A nanobody interface on a fission yeast putative uridine kinase

A tyrosine, set on a strand just after a glutamate and a leucine, is the most distinctive residue of the site considered here. It belongs to the target, putative uridine kinase C227.14 of Schizosaccharomyces pombe.

Target sequence: MALQVDAPDVSSYDELYNRAVELLKHQQRVLIGLAGGPGSGKSTLCAILAKAWNERFGSEIVKIIPMDGFHYSLEELDRFDNPEKARALRGAEWTFDADLFYSLVRLMKKITDRELYAPSFDHAIGDPVVDDICVEPKNRILIFEGNYLLLNKPPWSDACKLYDIKAYLPVEHSVARARVAHRHLVSGLCATEEEAIERTDRNDMINLTFVEKNMVTPDIVLQQLRLKTVKTSSL

Starting nanobody (VHH): QWQLVESGGGLVQAGGSLRLSCTASGFTFSRYYMGWYRQTAGNEREWVAFITWGGKTTYADSVKGRFTISRDNAKNTVYLQMNSLKPEDTAVYYCAAIPYEGDYDYWGQGTPVTVSS

Predicted complex (target, then binder):
């Protein structure tokens, strides 16, 4: 009951933790949907939170399930009506298998007494890896993280009804743009800074705007993690 | 439209074996968990086995060691090999795409199995 707005020293991360722990008193598994657009730093934040919370509990109570494992494979994209467009715009909402994602959220909510599996994404291969993430009964807090987790469009919006907590990590567009363009260069997806910026503007920034305009209301808006190198381009 | 068609049921003596098949169409079979369930008259459907899209398997305790679930993604088919059958295994067996087991539109018609003592 005493959530939130009242305590000047309570960070949004502590609020998320306390709400999850309170729910664990009444249910075996707590599902957190943590959304943020491209360049928001959601994957880094989730890794930090999971490490800290697992240390507080003294067990691996938290498991992270990234949405990126639910990309259609390149082979699947090649069967689209316009495969060149599908590959070029990979990362857009419609290039993910949202039905599979929703079915796994339902599965993880319903079945808590045995091992289950979710796909991951291998960036070196550029494709999903089936059954790569093992979810065990001891993983009582599941953090789903991705761009479209709070999207107000079926089946993403149906999955929102299953999250116990909906969290959103906002990012300023200039920060997101710089981070994503840098990643495109470092990963080798783009050969030049100009190419990376153009690709970012044509794809990732469109996806960010789409999310911002079409999401359900989150339960918690998270603060950006302040790292010692809070520079969008120094990497 | 999703379609699931079970086959391979029948009458068998205790200790015997049966192999059930379920052929699927109308969805991306290789990306779904598949499962077998069974139902006796007057009871809710009971989970028997799961298989992930990557082939990892999990079994109910009552069938572990006796039943084997498998899949052939090229044929859109899931199988249940049932060995060492007991009278308690008598039921109508259904396949389903998991977790849609609560939506009857995603179930097949079932295949009856009778195990005589």
């Amino acid at each position: 009951m005493a959530l939130q707005v009242d305590a000047p020293d309570v960070s949004s991360y502590d609020e998320l933790y306390n709400r999850a722990v309170e729910l664990l008193k009444h249910q075996q598994r707590v599902l957190i949907g943590l959304a943020g657009g491209p360049g928001s730093g959601k994957s880094t934040l989730c890794a930090i939170l999971a490490k800290a919370w697992n240390e507080r509990f003294g067990s691996e109570i938290v498991k992270i399930i990234p949405m990126d494992g639910f990309h259609y494979s390149l082979e699947e994209l090649d069967r689209f009506d316009n495969p060149e467009k599908a590959r070029a715009l990979r990362g857009a909402e419609w290039t993910f298998d949202a039905d599979l994602f929703y079915s796994l959220v339902r599965l993880m909510k319903k079945i808590t007494d045995r091992e289950l599996y979710a796909p991951s994404f291998d960036h070196a291969i550029g494709d999903p890896v089936v059954d790569d993430i093992c979810v065990e009964p001891k993983n009582r807090i599941l953090i789903f993280e991705g761009n479209y987790l709070l999207l107000n469009k079926p089946p993403w919006s149906d999955a929102c009804k299953l999250y116990d907590i909906k969290a959103y990590l906002p990012v300023e567009h200039s920060v997101a743009r710089a981070r994503v363009a840098h990643r495109h260069l470092v990963s080798g997806l783009c050969a030049t800074e100009e190419e990376a910026i153009e690709r970012t503007d044509r794809n990732d920034m469109i996806n960010l705007t789409f999310v911002e305009k079409n999401m359900v209301t989150p339960d918690i808006v998270l603060q950006q993690l302040r790292l010692k190198t809070v520079k969008t381009s120094s990497l | 439209q999703w379609q699931l068609v079970e086959s391979g049921g029948g009458l068998v003596q205790a200790g015997g074996s049966l192999r059930l098949s379920c052929t699927a169409s109308g969805f991306t079979f290789s990306r779904y968990y598949m499962g077998w369930y069974r139902q006796t008259a007057g009871n809710e459907r009971e989970w028997v086995a799961f298989i992930t899209w990557g082939g990892k398997t999990t079994y109910a305790d009552s069938v572990k060691g006796r039943f084997t679930i498998s899949r052939d993604n090229a044929k859109n088919t899931v199988y249940l090999q049932m060995n060492s059958l007991k009278p308690e295994d008598t039921a109508v067996y259904y396949c389903a795409a998991i977790p849609y087991e609560g939506d009857y539109d995603y179930w097949g018609q079932g295949t009856p199995v009778t195990v005589s003592s």

All structures and outcomes described here are predicted by a model, and none is measured. Numbering is sequential along each chain and follows no antibody scheme. Each step is compared with the incumbent, the best design so far. The first incumbent is the starting nanobody, which cannot be placed reliably on the target.

(1) Arg31His, in the binder's CDR1, leaves the design about level by the score and is not kept. Neither version has a dependable position on the target, so there are no contacts to compare.

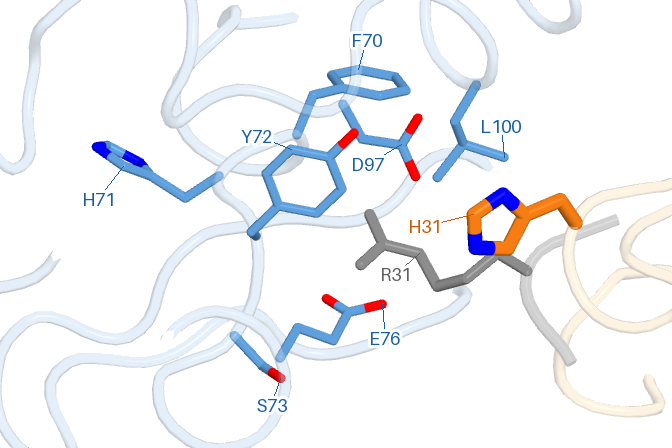
Arg31His near target Tyr72, Glu76, Asp97 and Leu100, with the old side chain gray, the new one orange and target residues blue. Only one of the repeated predictions is pictured each time, with dashes for its possible hydrogen bonds; the text goes by what most predictions agree on, which may be fewer bonds.

(2) With Thr58Ile/Tyr100Glu, the modelled interaction gets far stronger, and this design becomes the incumbent. The nanobody now takes a defined position. Its CDR2 Ile58 lies against target Glu115 and Tyr117, while its CDR3 Glu100 forms a salt bridge with target Arg106. A nonpolar side chain suits an aromatic neighbour and a carboxylate suits arginine, but the two contributions cannot be separated.

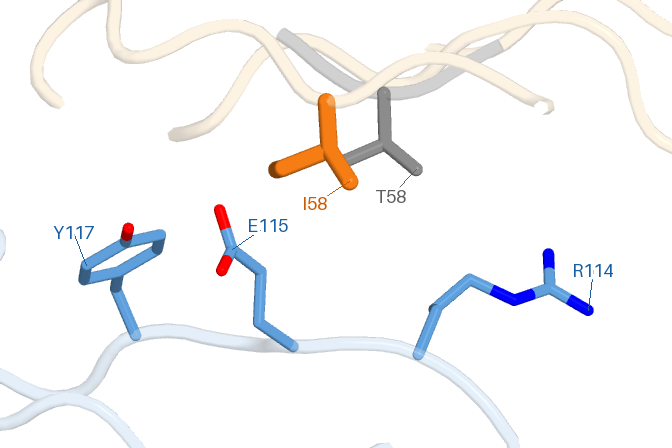
Thr58Ile beside target Arg114, Glu115 and Tyr117.

(3) Ala97Lys/Glu100Tyr/Glu101Pro, all in CDR3, is far inferior by the score and is discarded. In the incumbent, binder Glu100 pairs with target Arg106, binder Glu101 rests against target Lys110, and binder Ala97 makes no lasting contact. The variant has no reliable placement. Losing acidic groups beside basic ones is a plausible cause, although the new lysine could also disturb the base of the loop.

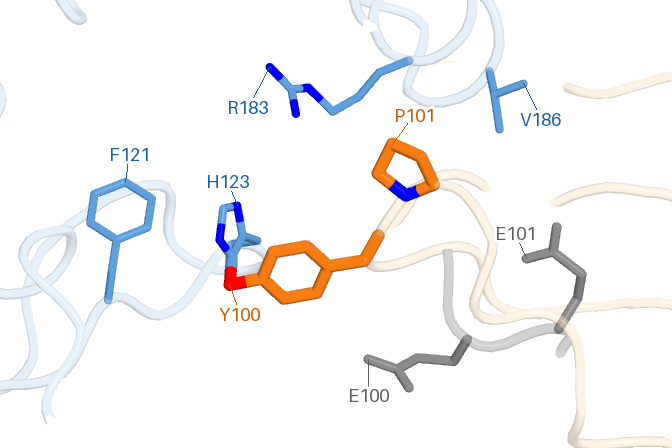
Glu100Tyr/Glu101Pro, with the old binder laid onto the new pose, near target Phe121, His123, Arg183 and Val186.

(4) Glu101Pro/Asp103Glu is expected to help, and both CDR3 replacements are carried forward. Binder position 101 gives up its contact with target Lys110, and binder position 103 has no steady contact before or after. Binder Glu100, however, gains a salt bridge to that lysine, which suggests an indirect benefit through the shape of the loop.

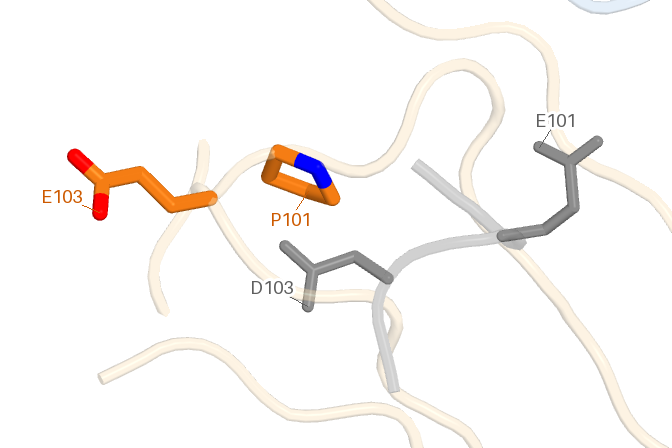
Glu101Pro/Asp103Glu, with the old binder laid onto the new pose and no target residue close enough to draw.

(5) Ser30Arg/Ala97Thr/Glu103Asp weakens the modelled interaction, so the incumbent stays. In CDR1, Arg30 forms a salt bridge with target Glu76 where serine had no stable partner. Binder positions 97 and 103 remain without steady contacts, and the contacts therefore do not explain the loss.

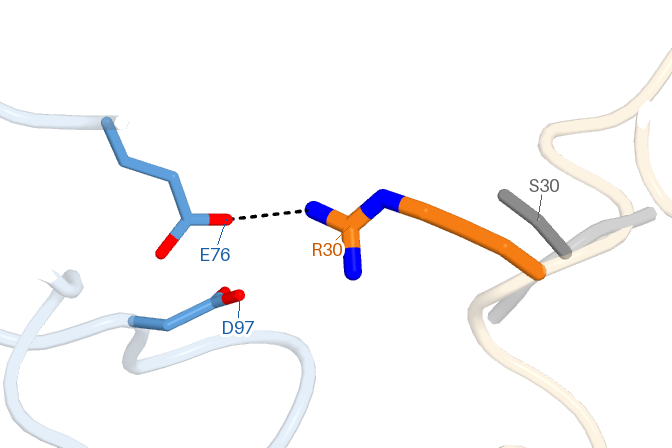
Ser30Arg with target Glu76 and Asp97.

(6) Ser30Arg/Ala96Val/Glu103Asp is inferior by the score and is set aside. Binder Arg30 this time pairs with target Asp97, and binder Arg31 gains packing against target Asp99 and a backbone hydrogen bond to target Ser103. Neither CDR3 position engages the target before or after. The cost may lie within that loop, since the shortening of binder Glu103 recurs from step 5.

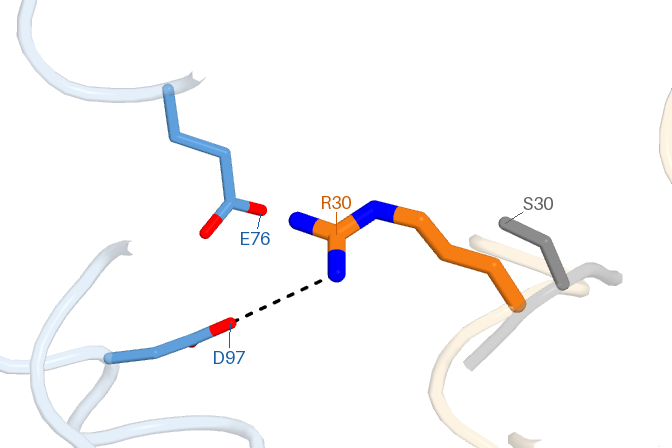
Ser30Arg alongside target Glu76 and Asp97.

(7) Ile98Phe/Glu103Asp is expected to hurt and is not adopted. In CDR3, Ile98 packs against target Leu107, whereas phenylalanine meets target Ile111 instead. The ring may fit this nonpolar patch less well, but binder Asp103, still without a steady contact, could equally be responsible.

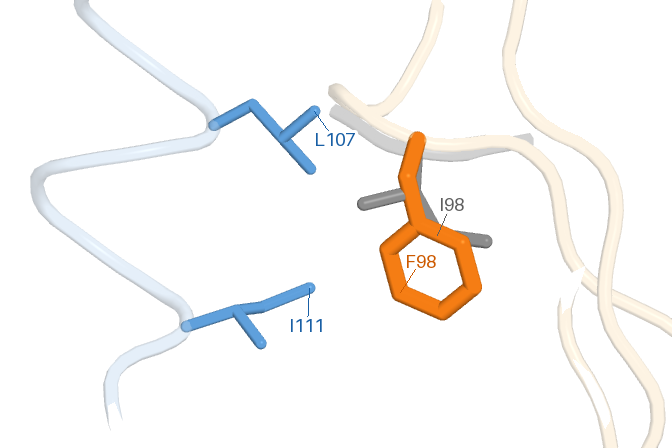
Ile98Phe with target Leu107 and Ile111.

(8) Under Tyr33Glu/Phe50Leu/Lys56Met the modelled interaction gets far weaker, and the incumbent stands. Before the change, CDR1 Tyr33 packs against target Leu107 and Leu116 and hydrogen-bonds to the backbone of target Tyr117. In CDR2, Phe50 covers target Ile111, Arg114 and Leu116, and binder Lys56 lies along target Tyr117 and Asp131. Afterwards the nanobody cannot be placed with confidence. Removing two rings and bringing a charge to the leucines probably undermines the hydrophobic centre, though no single replacement can be blamed.

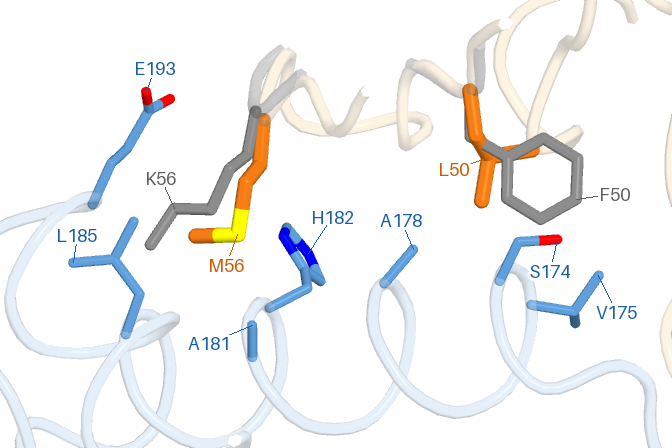
Phe50Leu/Lys56Met, with the old binder laid onto the new pose, near target Val175, Ala178, His182 and Leu185.

(9) Phe50Trp/Glu103Asp proves far inferior by the score and is dropped. Tryptophan meets the same target residues as phenylalanine: Ile111, Arg114 and Leu116. Binder Arg31 even adds contacts with target Asp99 and Ser103, and binder Pro99 with target Leu107, so the contacts leave the decline unexplained. The larger ring may be crowded, but this is also the fourth losing variant to restore binder Asp103.

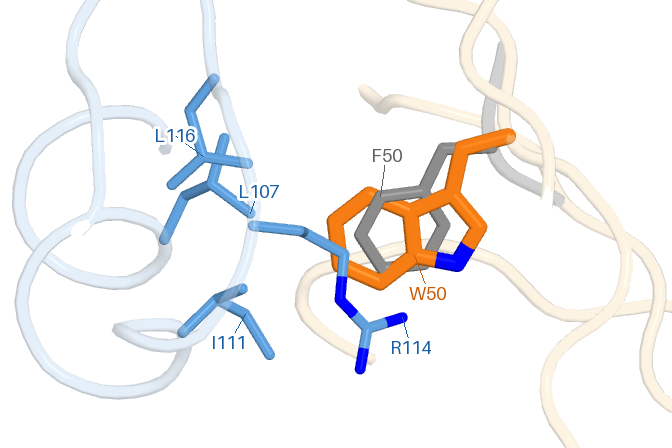
Phe50Trp among target Leu107, Ile111, Arg114 and Leu116.

(10) Trp2Val/Trp53Phe/Pro112Leu is slightly superior by the score and becomes the incumbent. Framework positions 2 and 112 have no steady target contact in either form, and CDR2 Phe53 packs against target Leu100 and Leu104 as tryptophan did. Binder Arg31 gains packing with target Asp99 and a backbone hydrogen bond to target Ser103, while binder Lys56 gains one to target Asp131. The smaller ring may let the loops settle closer, although its effect is not isolated.

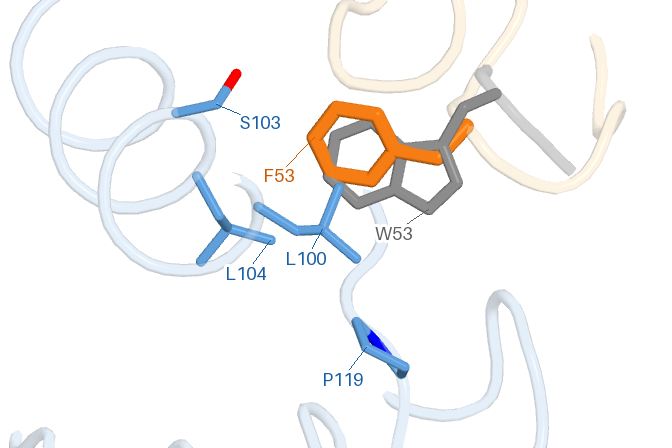
Trp53Phe with target Leu100, Ser103, Leu104 and Pro119.

(11) Phe53Leu leaves the modelled interaction essentially unchanged, and phenylalanine is retained. Leucine keeps the contact with target Leu104 but not target Leu100. Binder Gly54 gains a backbone hydrogen bond to target Asp131, while packing is lost between binder Phe50 and target Leu116, and between binder Thr52 and target Tyr117 and Asp131. The position appears to tolerate nonpolar side chains of several sizes.

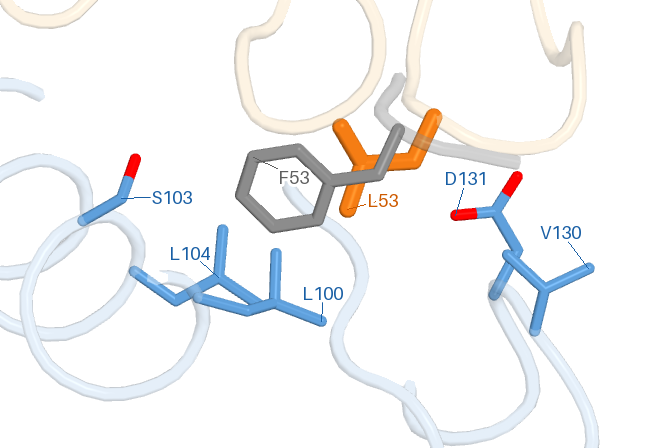
Phe53Leu with target Leu100, Leu104, Val130 and Asp131.

(12) Ser30Arg/Tyr106Ser makes the modelled interaction stronger, and both replacements are kept. Binder Ser30 only grazes target Leu100, whereas arginine bridges both target Glu76 and Asp97. Binder Arg31 adds a salt bridge to target Asp99, and CDR3 position 106 has no lasting contact either way. Charge complementarity is the likely reason, but Arg30 also appears in the losses of steps 5 and 6. There it reaches only one acid and is accompanied by binder Asp103, so any benefit seems to depend on context.

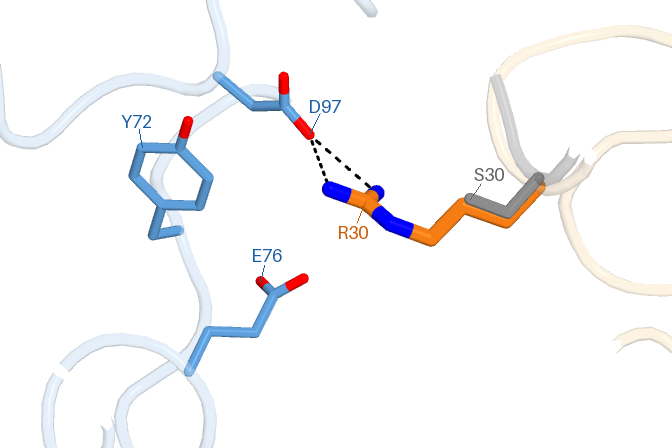
Ser30Arg with target Tyr72, Glu76 and Asp97.

(13) Glu100Asp is expected neither to help nor to hurt, and the incumbent keeps glutamate. By this stage the CDR3 residue holds target Arg106 through a backbone hydrogen bond, which aspartate preserves, and this may be why length matters little. Binder Arg31 gains a hydrogen bond to target Tyr72 without evident benefit.

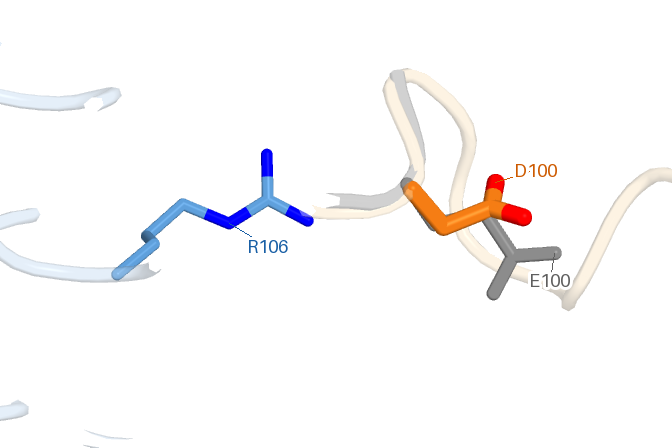
Glu100Asp beside target Arg106.

(14) Arg30Lys/Pro99Ile is expected to hurt greatly and is rejected. Binder Lys30 merely brushes target Glu76, losing both of arginine's salt bridges. In CDR3, Pro99 sits against target Ser103, Arg106 and Leu107, whereas isoleucine scarcely reaches target Arg106 and Lys110. Binder Arg31 also loses its salt bridge to target Asp99 and its packing with target Leu100, and a few new contacts elsewhere do not compensate. Arginine's broad guanidinium group, proline's compact ring, or both may be important.

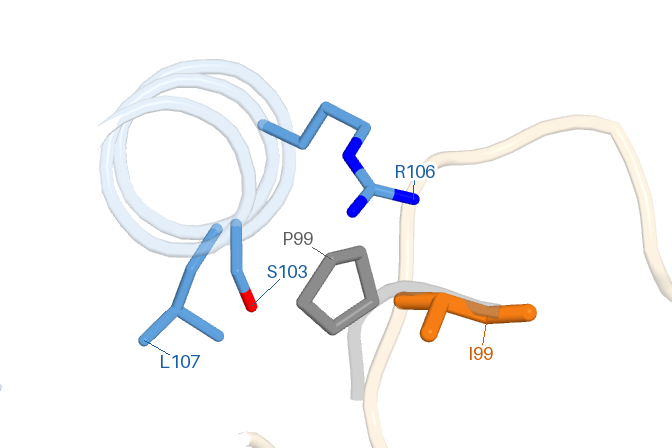
Pro99Ile with target Ser103, Arg106 and Leu107.

The best design overall is that of step 12, which is far superior to the start by the score and has a confidently predicted interface. It carries Trp2Val/Ser30Arg/Trp53Phe/Thr58Ile/Tyr100Glu/Glu101Pro/Asp103Glu/Tyr106Ser/Pro112Leu.

Final sequence: QVQLVESGGGLVQAGGSLRLSCTASGFTFRRYYMGWYRQTAGNEREWVAFITFGGKTIYADSVKGRFTISRDNAKNTVYLQMNSLKPEDTAVYYCAAIPEPGEYDSWGQGTLVTVSS

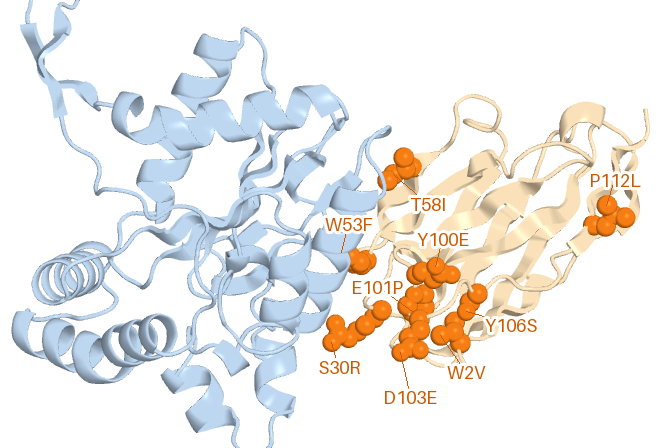
The whole final complex, with the target pale blue, the binder pale orange and side chains that differ from the start as orange spheres.

Against this target, the predictions favor a hydrophobic centre with matched charges at its edges. Binder Tyr33, Phe50, Ile98 and Pro99 together cover target Leu107, Ile111 and Leu116, while binder Thr52, Lys56 and Ile58 surround target Tyr117. Binder position 53 accepts aromatic or aliphatic side chains against target Leu104. At the edges, the predictions favor arginines at binder positions 30 and 31, facing target Glu76, Asp97 and Asp99, and either acidic residue at binder position 100, beside target Arg106.

The changes to avoid are known only from combined replacements. In the binder, they include a charge at 33, leucine or tryptophan at 50, lysine at 30, bulkier residues at 98 or 99, tyrosine at 100, and aspartate at 103 once Pro101 is present.